# Substitutions in a minibinder against peptidoglycan-associated lipoprotein

The target is peptidoglycan-associated lipoprotein from an Elusimicrobiota bacterium.

Target sequence: MKSIKEITLTALSLALMGLALTGCPKKGPAPEAAAPEEKTEVAPVDEAMPATPSVDVGTDWSTAPGVLDTINFDYMKADLTPEARASLKKNAAVLKTIRKTASGVKIRVEGHCDDRGTLEYNMALGQRRANAVRDYYATLGVAKAALSTISYGEERPVCTEASDDCWARNRRGETTLKAATAVQVPLSK

Starting binder: DEESRIRMAAYTALVQLLAPQVRDPASYEGVLKLMRKMEADLKDPANRRQMREDIAAFQRELAALQ

Structure prediction before any mutation:
């Protein structure tokens, strides 16, 4: 539970950050205890995560293993195969239920390639793959505002052998989730 | 049936996503309330039992943090 401790420390630090010294045209942030700053010992409500590293989200994106299918692409293609479309329909049903239950959840589609071709070529191909998946989710009713994309090109392989089987596994699109700073809680039902 | 599978899949993904992300008391109460509503929405007894266990595990982890 490292993130809980990090959030708590950051919030306390922010609450202690006093006023900038306002009695000077220079923007020195060093006022002595200005009179009307009786510290509500209750820190200001932080229902929004204003600047905390709790959204240090490099590690917060989740693939939801066992829930959201990875899909695969043919060599040098970003077209969705019939099998990929079937998997994405199942993913979309789950994604819509997730968002209905917790509307602050964000979705990021990752595009990946095998290691044949230049890095620049594969970055572009990965982006086209991610776009194809995102666009298909949007046609299935997944809210566009919740969707984003990233390309990793060839730089996040799931295997490294120079074989047809490994290359096929690396040509993939993955769907990941992240909690937003504000999670709506349905009050009635 | 298929709707029950989709609902449980969505709820499982939400628990996996949200429980480690608790950042403050408001987030804790929000996640807990959401998990209890998810339990109430599940019709299948095995799925409801699993959700109750997830709630109990969530509460134990938070208590261990202080």
């Amino acid at each position: 539970m490292k993130s809980i401790k990090e959030i708590t420390l950051t919030a306390l630090s922010l609450a202690l950050m006093g006023l900038a010294l306002t009695g000077c045209p220079k923007k020195g942030p060093a006022p002595e205890a200005a009179a009307p700053e009786e510290k509500t010992e209750v820190a200001p409500v932080d229902e929004a995560m204003p600047a905390t590293p709790s959204v240090d989200v490099g590690t917060d994106w989740s693939t939801a293993p066992g829930v959201l299918d990875t899909i695969n692409f043919d060599y040098m293609k970003a077209d969705l195969t019939p099998e990929a479309r079937a998997s994405l329909k199942k993913n979309a049903a789950v994604l819509k239920t997730i968002r209905k239950t917790a509307s602050g959840v964000k979705i990021r589609v990752e595009g990946h390639c095998d290691d044949r071709g230049t890095l620049e070529y594969n970055m572009a191909l990965g982006q086209r793959r991610a776009n194809a998946v995102r666009d298909y989710y949007a046609t299935l009713g997944v809210a566009k505002a919740a969707l984003s994309t990233i390309s990793y090109g060839e730089e996040r392989p799931v295997c490294t052998e120079a074989s047809d089987d490994c290359w096929a596994r690396n040509r993939r699109g993955e769907t990941t989730l992240k909690a937003a700073t504000a999670v709506q809680v349905p009050l009635s039902k | 049936d298929e709707e029950s599978r989709i609902r449980m899949a969505a709820y499982t993904a939400l628990v996996q996503l949200l429980a480690p992300q608790v950042r403050d008391p408001a987030s804790y109460e929000g996640v807990l309330k959401l998990m209890r509503k998810m339990e109430a929405d599940l019709k299948d007894p095995a799925n409801r039992r699993q959700m109750r266990e997830d709630i109990a595990a969530f509460q134990r982890e938070l208590a261990a943090l202080q």

All structures and outcomes here are computed, and none has been confirmed by experiment.

## V22→F and R23→L

The predicted outcome of V22→F with R23→L is a large loss of affinity. Neither of these binder loop residues holds a steady target contact beforehand, and afterwards the binder has no reliable pose. Two exposed hydrophobic side chains might disturb the loop, but the contacts offer no explanation. The starting binder remains the working design.

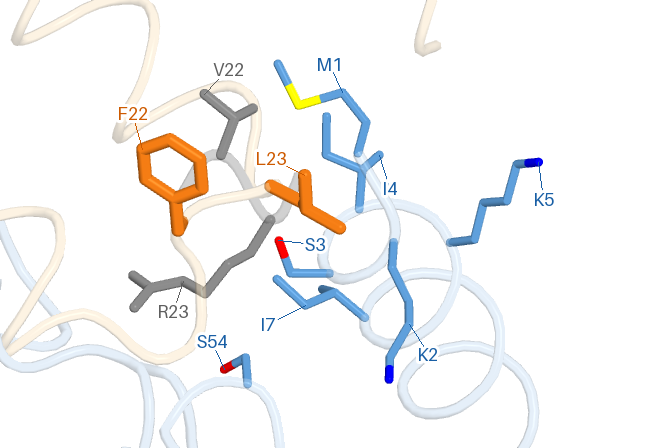
V22→F and R23→L overlaid on the earlier pose near target M1–K5, with old side chains gray, new ones orange and target residues blue. Each close-up shows one of several predicted models, with close polar atoms joined by dashes; the text counts only contacts that most of the models share.

## I6→L and Q21→Y

After I6→L and Q21→Y, the modelled interface is much less stable. In binder helix 1, I6 rests against target A93 and V94, whereas leucine keeps only A93. Y21 trades a faint contact with target D60 for packing on G58. The pose moves, and binder M38 loses target T101. The thinner packing against the target helix plausibly outweighs what tyrosine adds.

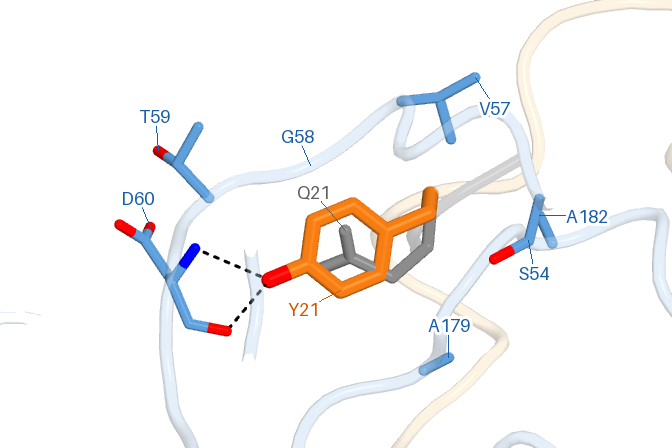
Q21→Y beside target V57, G58, T59 and D60.

## V22→L and R23→L

With V22→L and R23→L, the binder is expected to bind far less avidly than the working design. No dependable pose emerges. Leucine at 22 does no better than phenylalanine, which casts suspicion on the shared R23→L, although neither position has a steady contact to lose.

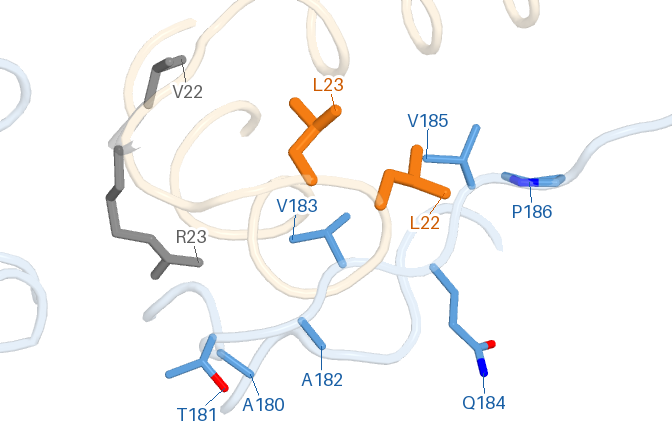
V22→L and R23→L overlaid on the earlier pose near target A180–P186.

## L17→F and K33→D

Here's the takeaway for L17→F with K33→D: predicted binding deteriorates sharply. Binder L17, in helix 1, nestles among target V105, L177, K178 and A179. Phenylalanine keeps the last three but loses V105 in a shifted pose, so a flat ring may fit this patch less well. In helix 2, D33 gives up lysine's marginal contact with target V185.

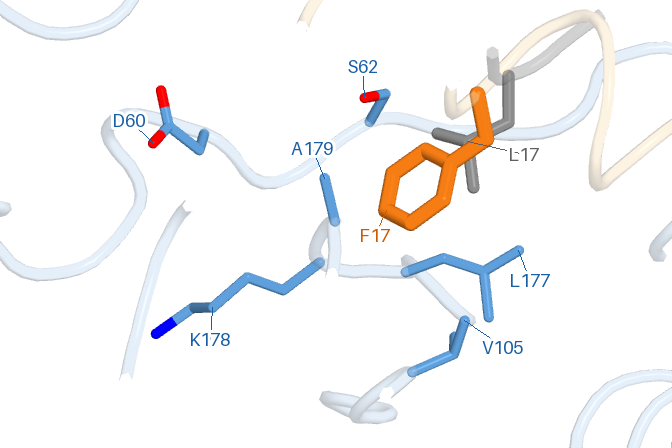
L17→F with target V105, L177, K178 and A179.

## G30→N and L34→E

The computed binding call for G30→N with L34→E is a large loss. In binder helix 2, G30 grazes target V185, while L34 lightly touches T101, V185 and P186. The new design finds no convincing pose. A carboxylate probably suits this largely nonpolar surface poorly, and asparagine may need room that glycine leaves free.

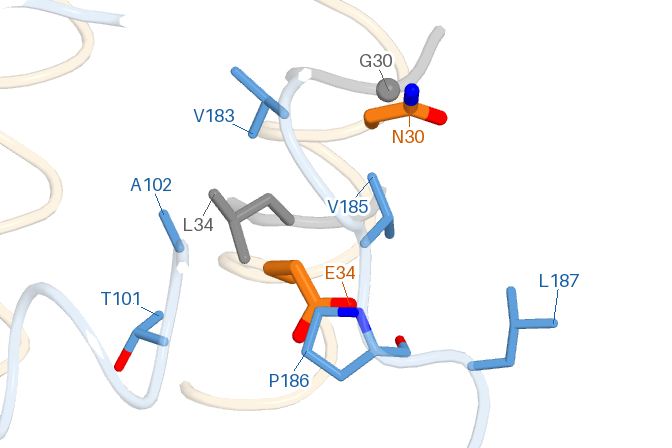
G30→N and L34→E overlaid on the earlier pose near target T101, V185 and P186.

## R23→M and G30→L

For R23→M with G30→L, the prediction is a steep drop in affinity, and the pose becomes uncertain. R23 has no steady contact, and G30 only brushes target V185. Both a polar and a nonpolar replacement for G30 have now fared badly, which could point to size, but R23→M may also contribute.

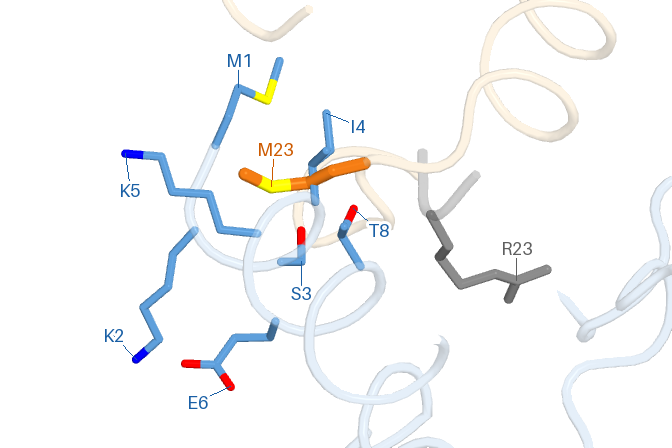
R23→M overlaid on the earlier pose near target M1–E6.

## R23→T and K33→E

The modelled interface after R23→T and K33→E is about as stable as before. Binder position 23 stays free of steady contacts, E33 loses the slight touch on target V185, and the pose shifts. Neither positive charge looks essential, which makes L17→F the likelier problem in its earlier pairing with K33→D. The working design is unchanged.

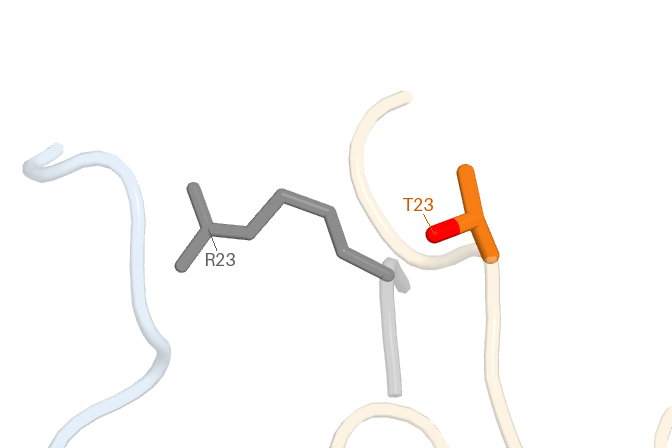
R23→T, with the old binder overlaid on the new pose and no target residue near enough to draw.

## A10→Y and Q16→L

A binder carrying A10→Y and Q16→L is predicted to bind much less avidly than the working design. In helix 1, A10 sits against target T97 and I98, and Q16 skims A64 and P65. No trustworthy pose survives the substitutions. A methyl group lets two helices approach closely, and tyrosine could wedge them apart.

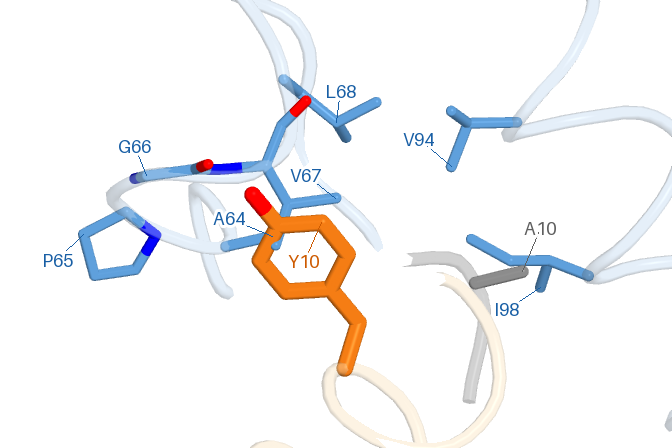
A10→Y overlaid on the earlier pose near target V67, V94 and I98.

## A10→V and R23→T

The takeaway for A10→V with R23→T is that computed binding gets much worse. V10 keeps target T97 and I98 and adds V94, while T23 has no steady contact. But the pose shifts, breaking the contacts of binder I6, A9 and Y11 with target A93, V94 and T101, respectively. Binder T12 now meets target L16, and binder V15 and Q16 meet target L12.

Since R23→T was tolerated alongside K33→E, valine is the stronger suspect. Even modest extra bulk at 10 seems to displace its neighbours.

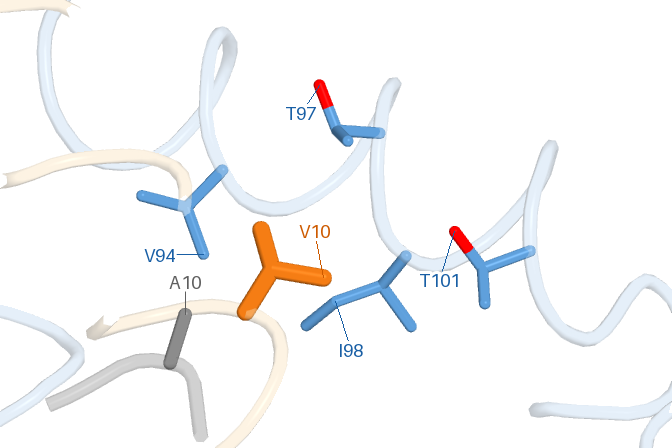
A10→V with target V94, T97, I98 and T101, the old binder overlaid on the new pose.

## A9→Y and Q16→W

For A9→Y with Q16→W, the predicted call is a heavy loss. Binder A9 packs against target V94, and tyrosine extends that to V67 and K90. W16 leans on target P65, which glutamine only grazes. However, the binder moves and its L14 loses target A102. The rings may gain local contact at the expense of helix 1's overall seating.

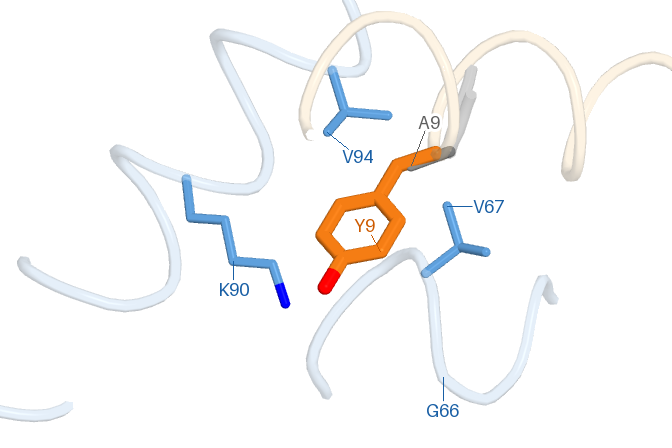
A9→Y beside target G66, V67, K90 and V94.

## A10→E and L34→M

The expected result of A10→E with L34→M is a major loss of affinity. Without a reliable pose, neither A10's packing on target T97 and I98 nor L34's light contacts can be followed. Methionine is a conservative replacement, whereas glutamate brings bulk and charge to a snug site, so I suspect position 10 again.

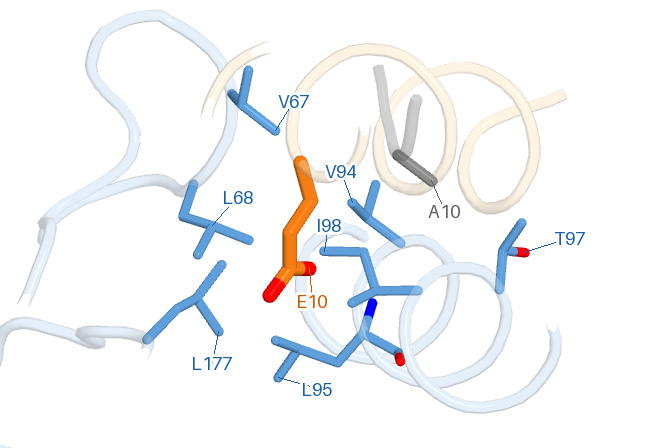
A10→E overlaid on the earlier pose near target V94, T97 and I98.

## L18→F and V22→T

With L18→F and V22→T, the predicted interface is far less stable. In binder helix 1, L18 barely reaches target A179 and V183, while phenylalanine packs against both. T22, like valine, has no steady contact. The pose shifts, but these contacts don't account for the loss.

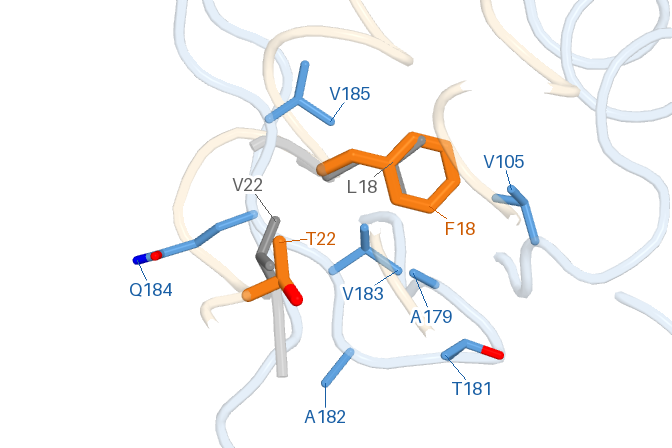
L18→F and V22→T near target V105, A179 and V183.

## K37→D and E61→L

The binder with K37→D and E61→L should, by prediction, bind far less avidly than the working design. K37 in helix 2 lies against target P186, probably using its long aliphatic stem. The shorter aspartate only brushes S188 in an altered pose. Position 61, in helix 3, has no steady target contact either way.

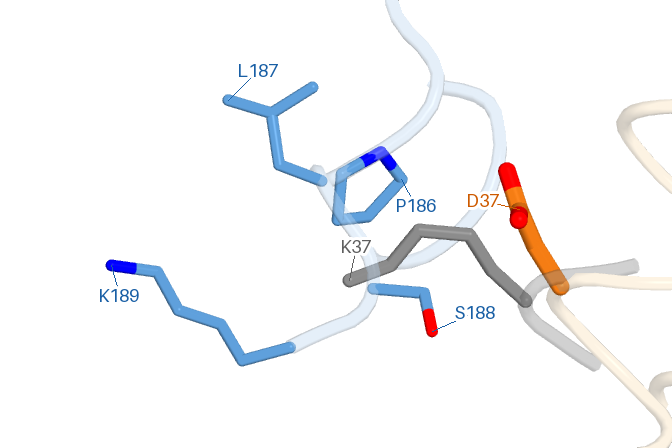
K37→D near target P186, L187, S188 and K189.

## L18→R and K33→M

The upshot of L18→R with K33→M is that modelled binding deteriorates badly. Binder L18 lightly touches target A179 and V183, and K33 does the same with V185, but the new design has no credible pose. Arginine's charge may be unwelcome beside those nonpolar side chains.

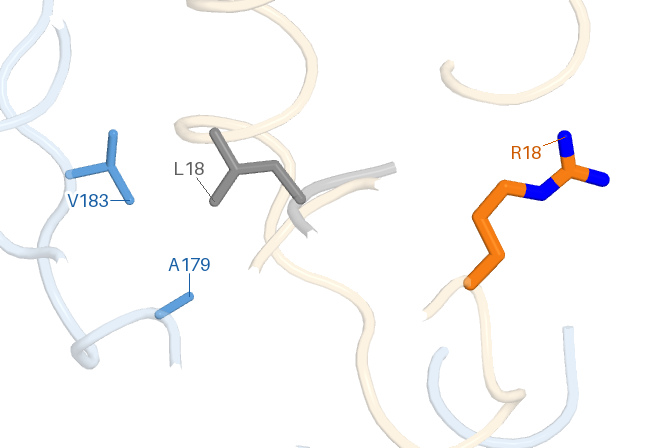
L18→R overlaid on the earlier pose beside target A179 and V183.

## L14→F and K37→D

The predicted verdict on L14→F with K37→D is a large loss. Binder L14, in helix 1, spans target I98, T101 and A102, while phenylalanine retains only A102. D37 loses target P186.

As the pose shifts, binder L17 leaves target V105, L177 and K178 for A64, and binder L18 takes over V105 and L177. The ring may push helix 1 out of register, though K37→D has already appeared in another large loss.

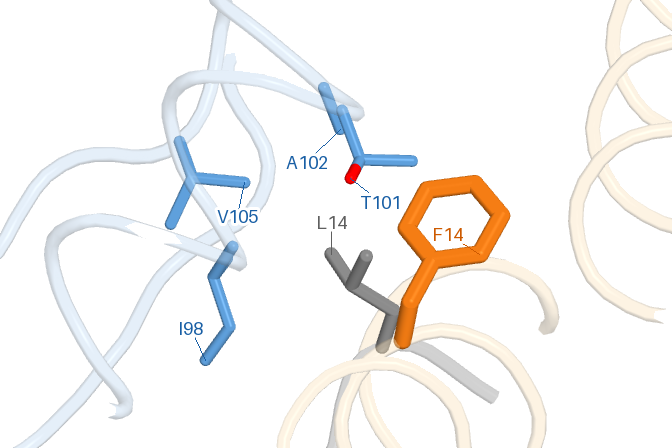
L14→F with target I98, T101, A102 and V105.

## Q21→D and L65→I

The forecast for Q21→D with L65→I is a severe loss of affinity, with no dependable pose. Binder Q21 just reaches target D60, so an aspartate there could meet charge repulsion. L65, in helix 3, has no steady target contact, although β-branched isoleucine might weaken its helix.

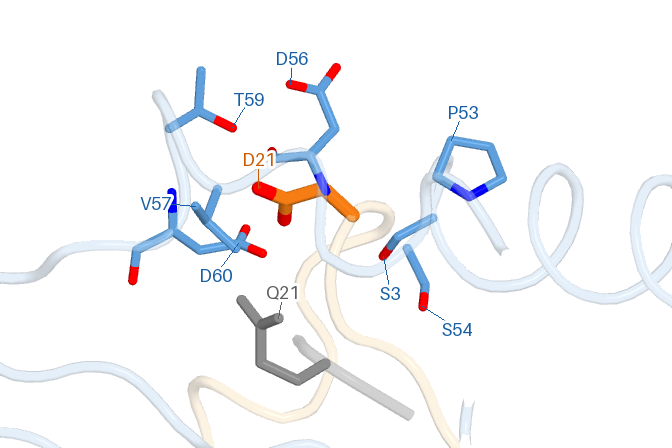
Q21→D overlaid on the earlier pose near target D56, T59 and D60.

## Q21→N and P25→E

After Q21→N and P25→E, the modelled interface is more stable. N21 replaces the faint contact with target D60 by packing on T59, and binder L17 also gains T59 as the pose adjusts. A short, neutral amide may fit this acidic loop better than tyrosine or aspartate.

Position 25 has no steady contact before or after, but glutamate could help indirectly at the start of helix 2, so the credit can't be divided. Both substitutions enter the working design.

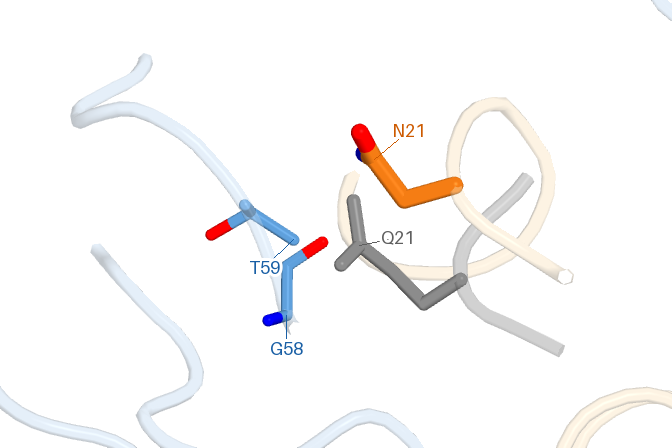
Q21→N with target G58 and T59, the old binder overlaid on the new pose.

## V15→T and L62→W

With V15→T and L62→W added, the binder is expected to bind more avidly than the working design. In that design, V15 of helix 1 packs on target L12, whereas threonine has no steady contact. Position 62, in helix 3, has none as either leucine or tryptophan. The pose shifts, but the contacts don't explain the gain. Both substitutions are kept.

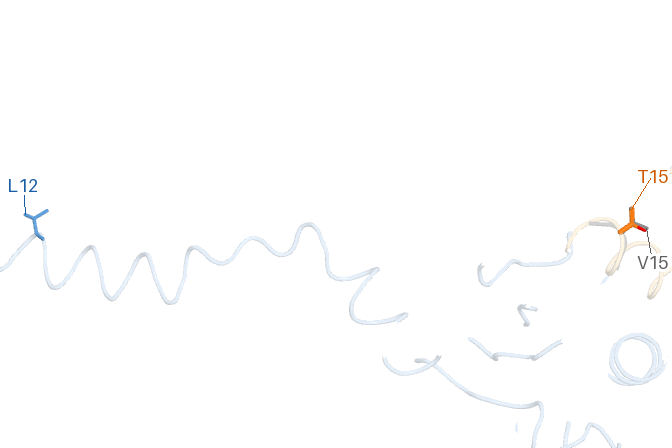
V15→T with target L12.

## The final design

The best design overall carries V15→T, Q21→N, P25→E and L62→W. Its predicted binding is far better than the starting binder's, and its interface is modelled with confidence.

Final binder: DEESRIRMAAYTALTQLLAPNVRDEASYEGVLKLMRKMEADLKDPANRRQMREDIAAFQREWAALQ

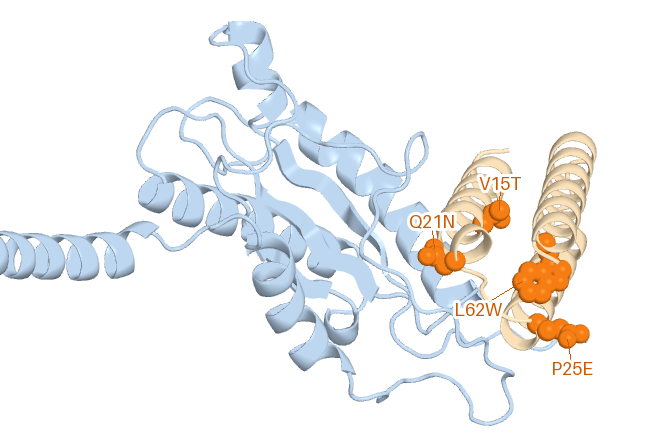
The final complex, with the target pale blue, the binder pale orange and the side chains that differ from the start as orange spheres.

## What this target wants from a binder

The predictions favor a closely seated, mostly nonpolar face on binder helix 1. I6, A9, A10, Y11 and L14 cover target A93, V94, T97, I98, T101 and A102, while T12 meets V67. Binder L17 bridges target T59, V105 and L177–A179, with L18 on target V57 and N21 on T59. From helix 2, L34 and M38 add hydrophobic packing on target V185 and T101, respectively.

Substitutions always came in pairs, so individual preferences are inferences. The models favor alanine at binder positions 9 and 10, isoleucine at 6, leucine at 14, 17, 18 and 34, glycine at 30 and a short neutral amide at 21. Polar replacements appear tolerable at 15, 23, 25 and 33, though not in every pairing.

They disfavor aromatic bulk at 9, 14 and 16–18, charge at 10, 18 and 34, aspartate at 21 or 37, and hydrophobic residues at 23. Several designs gain local contacts yet lose predicted affinity, so check that a new contact leaves the rest of helix 1 seated.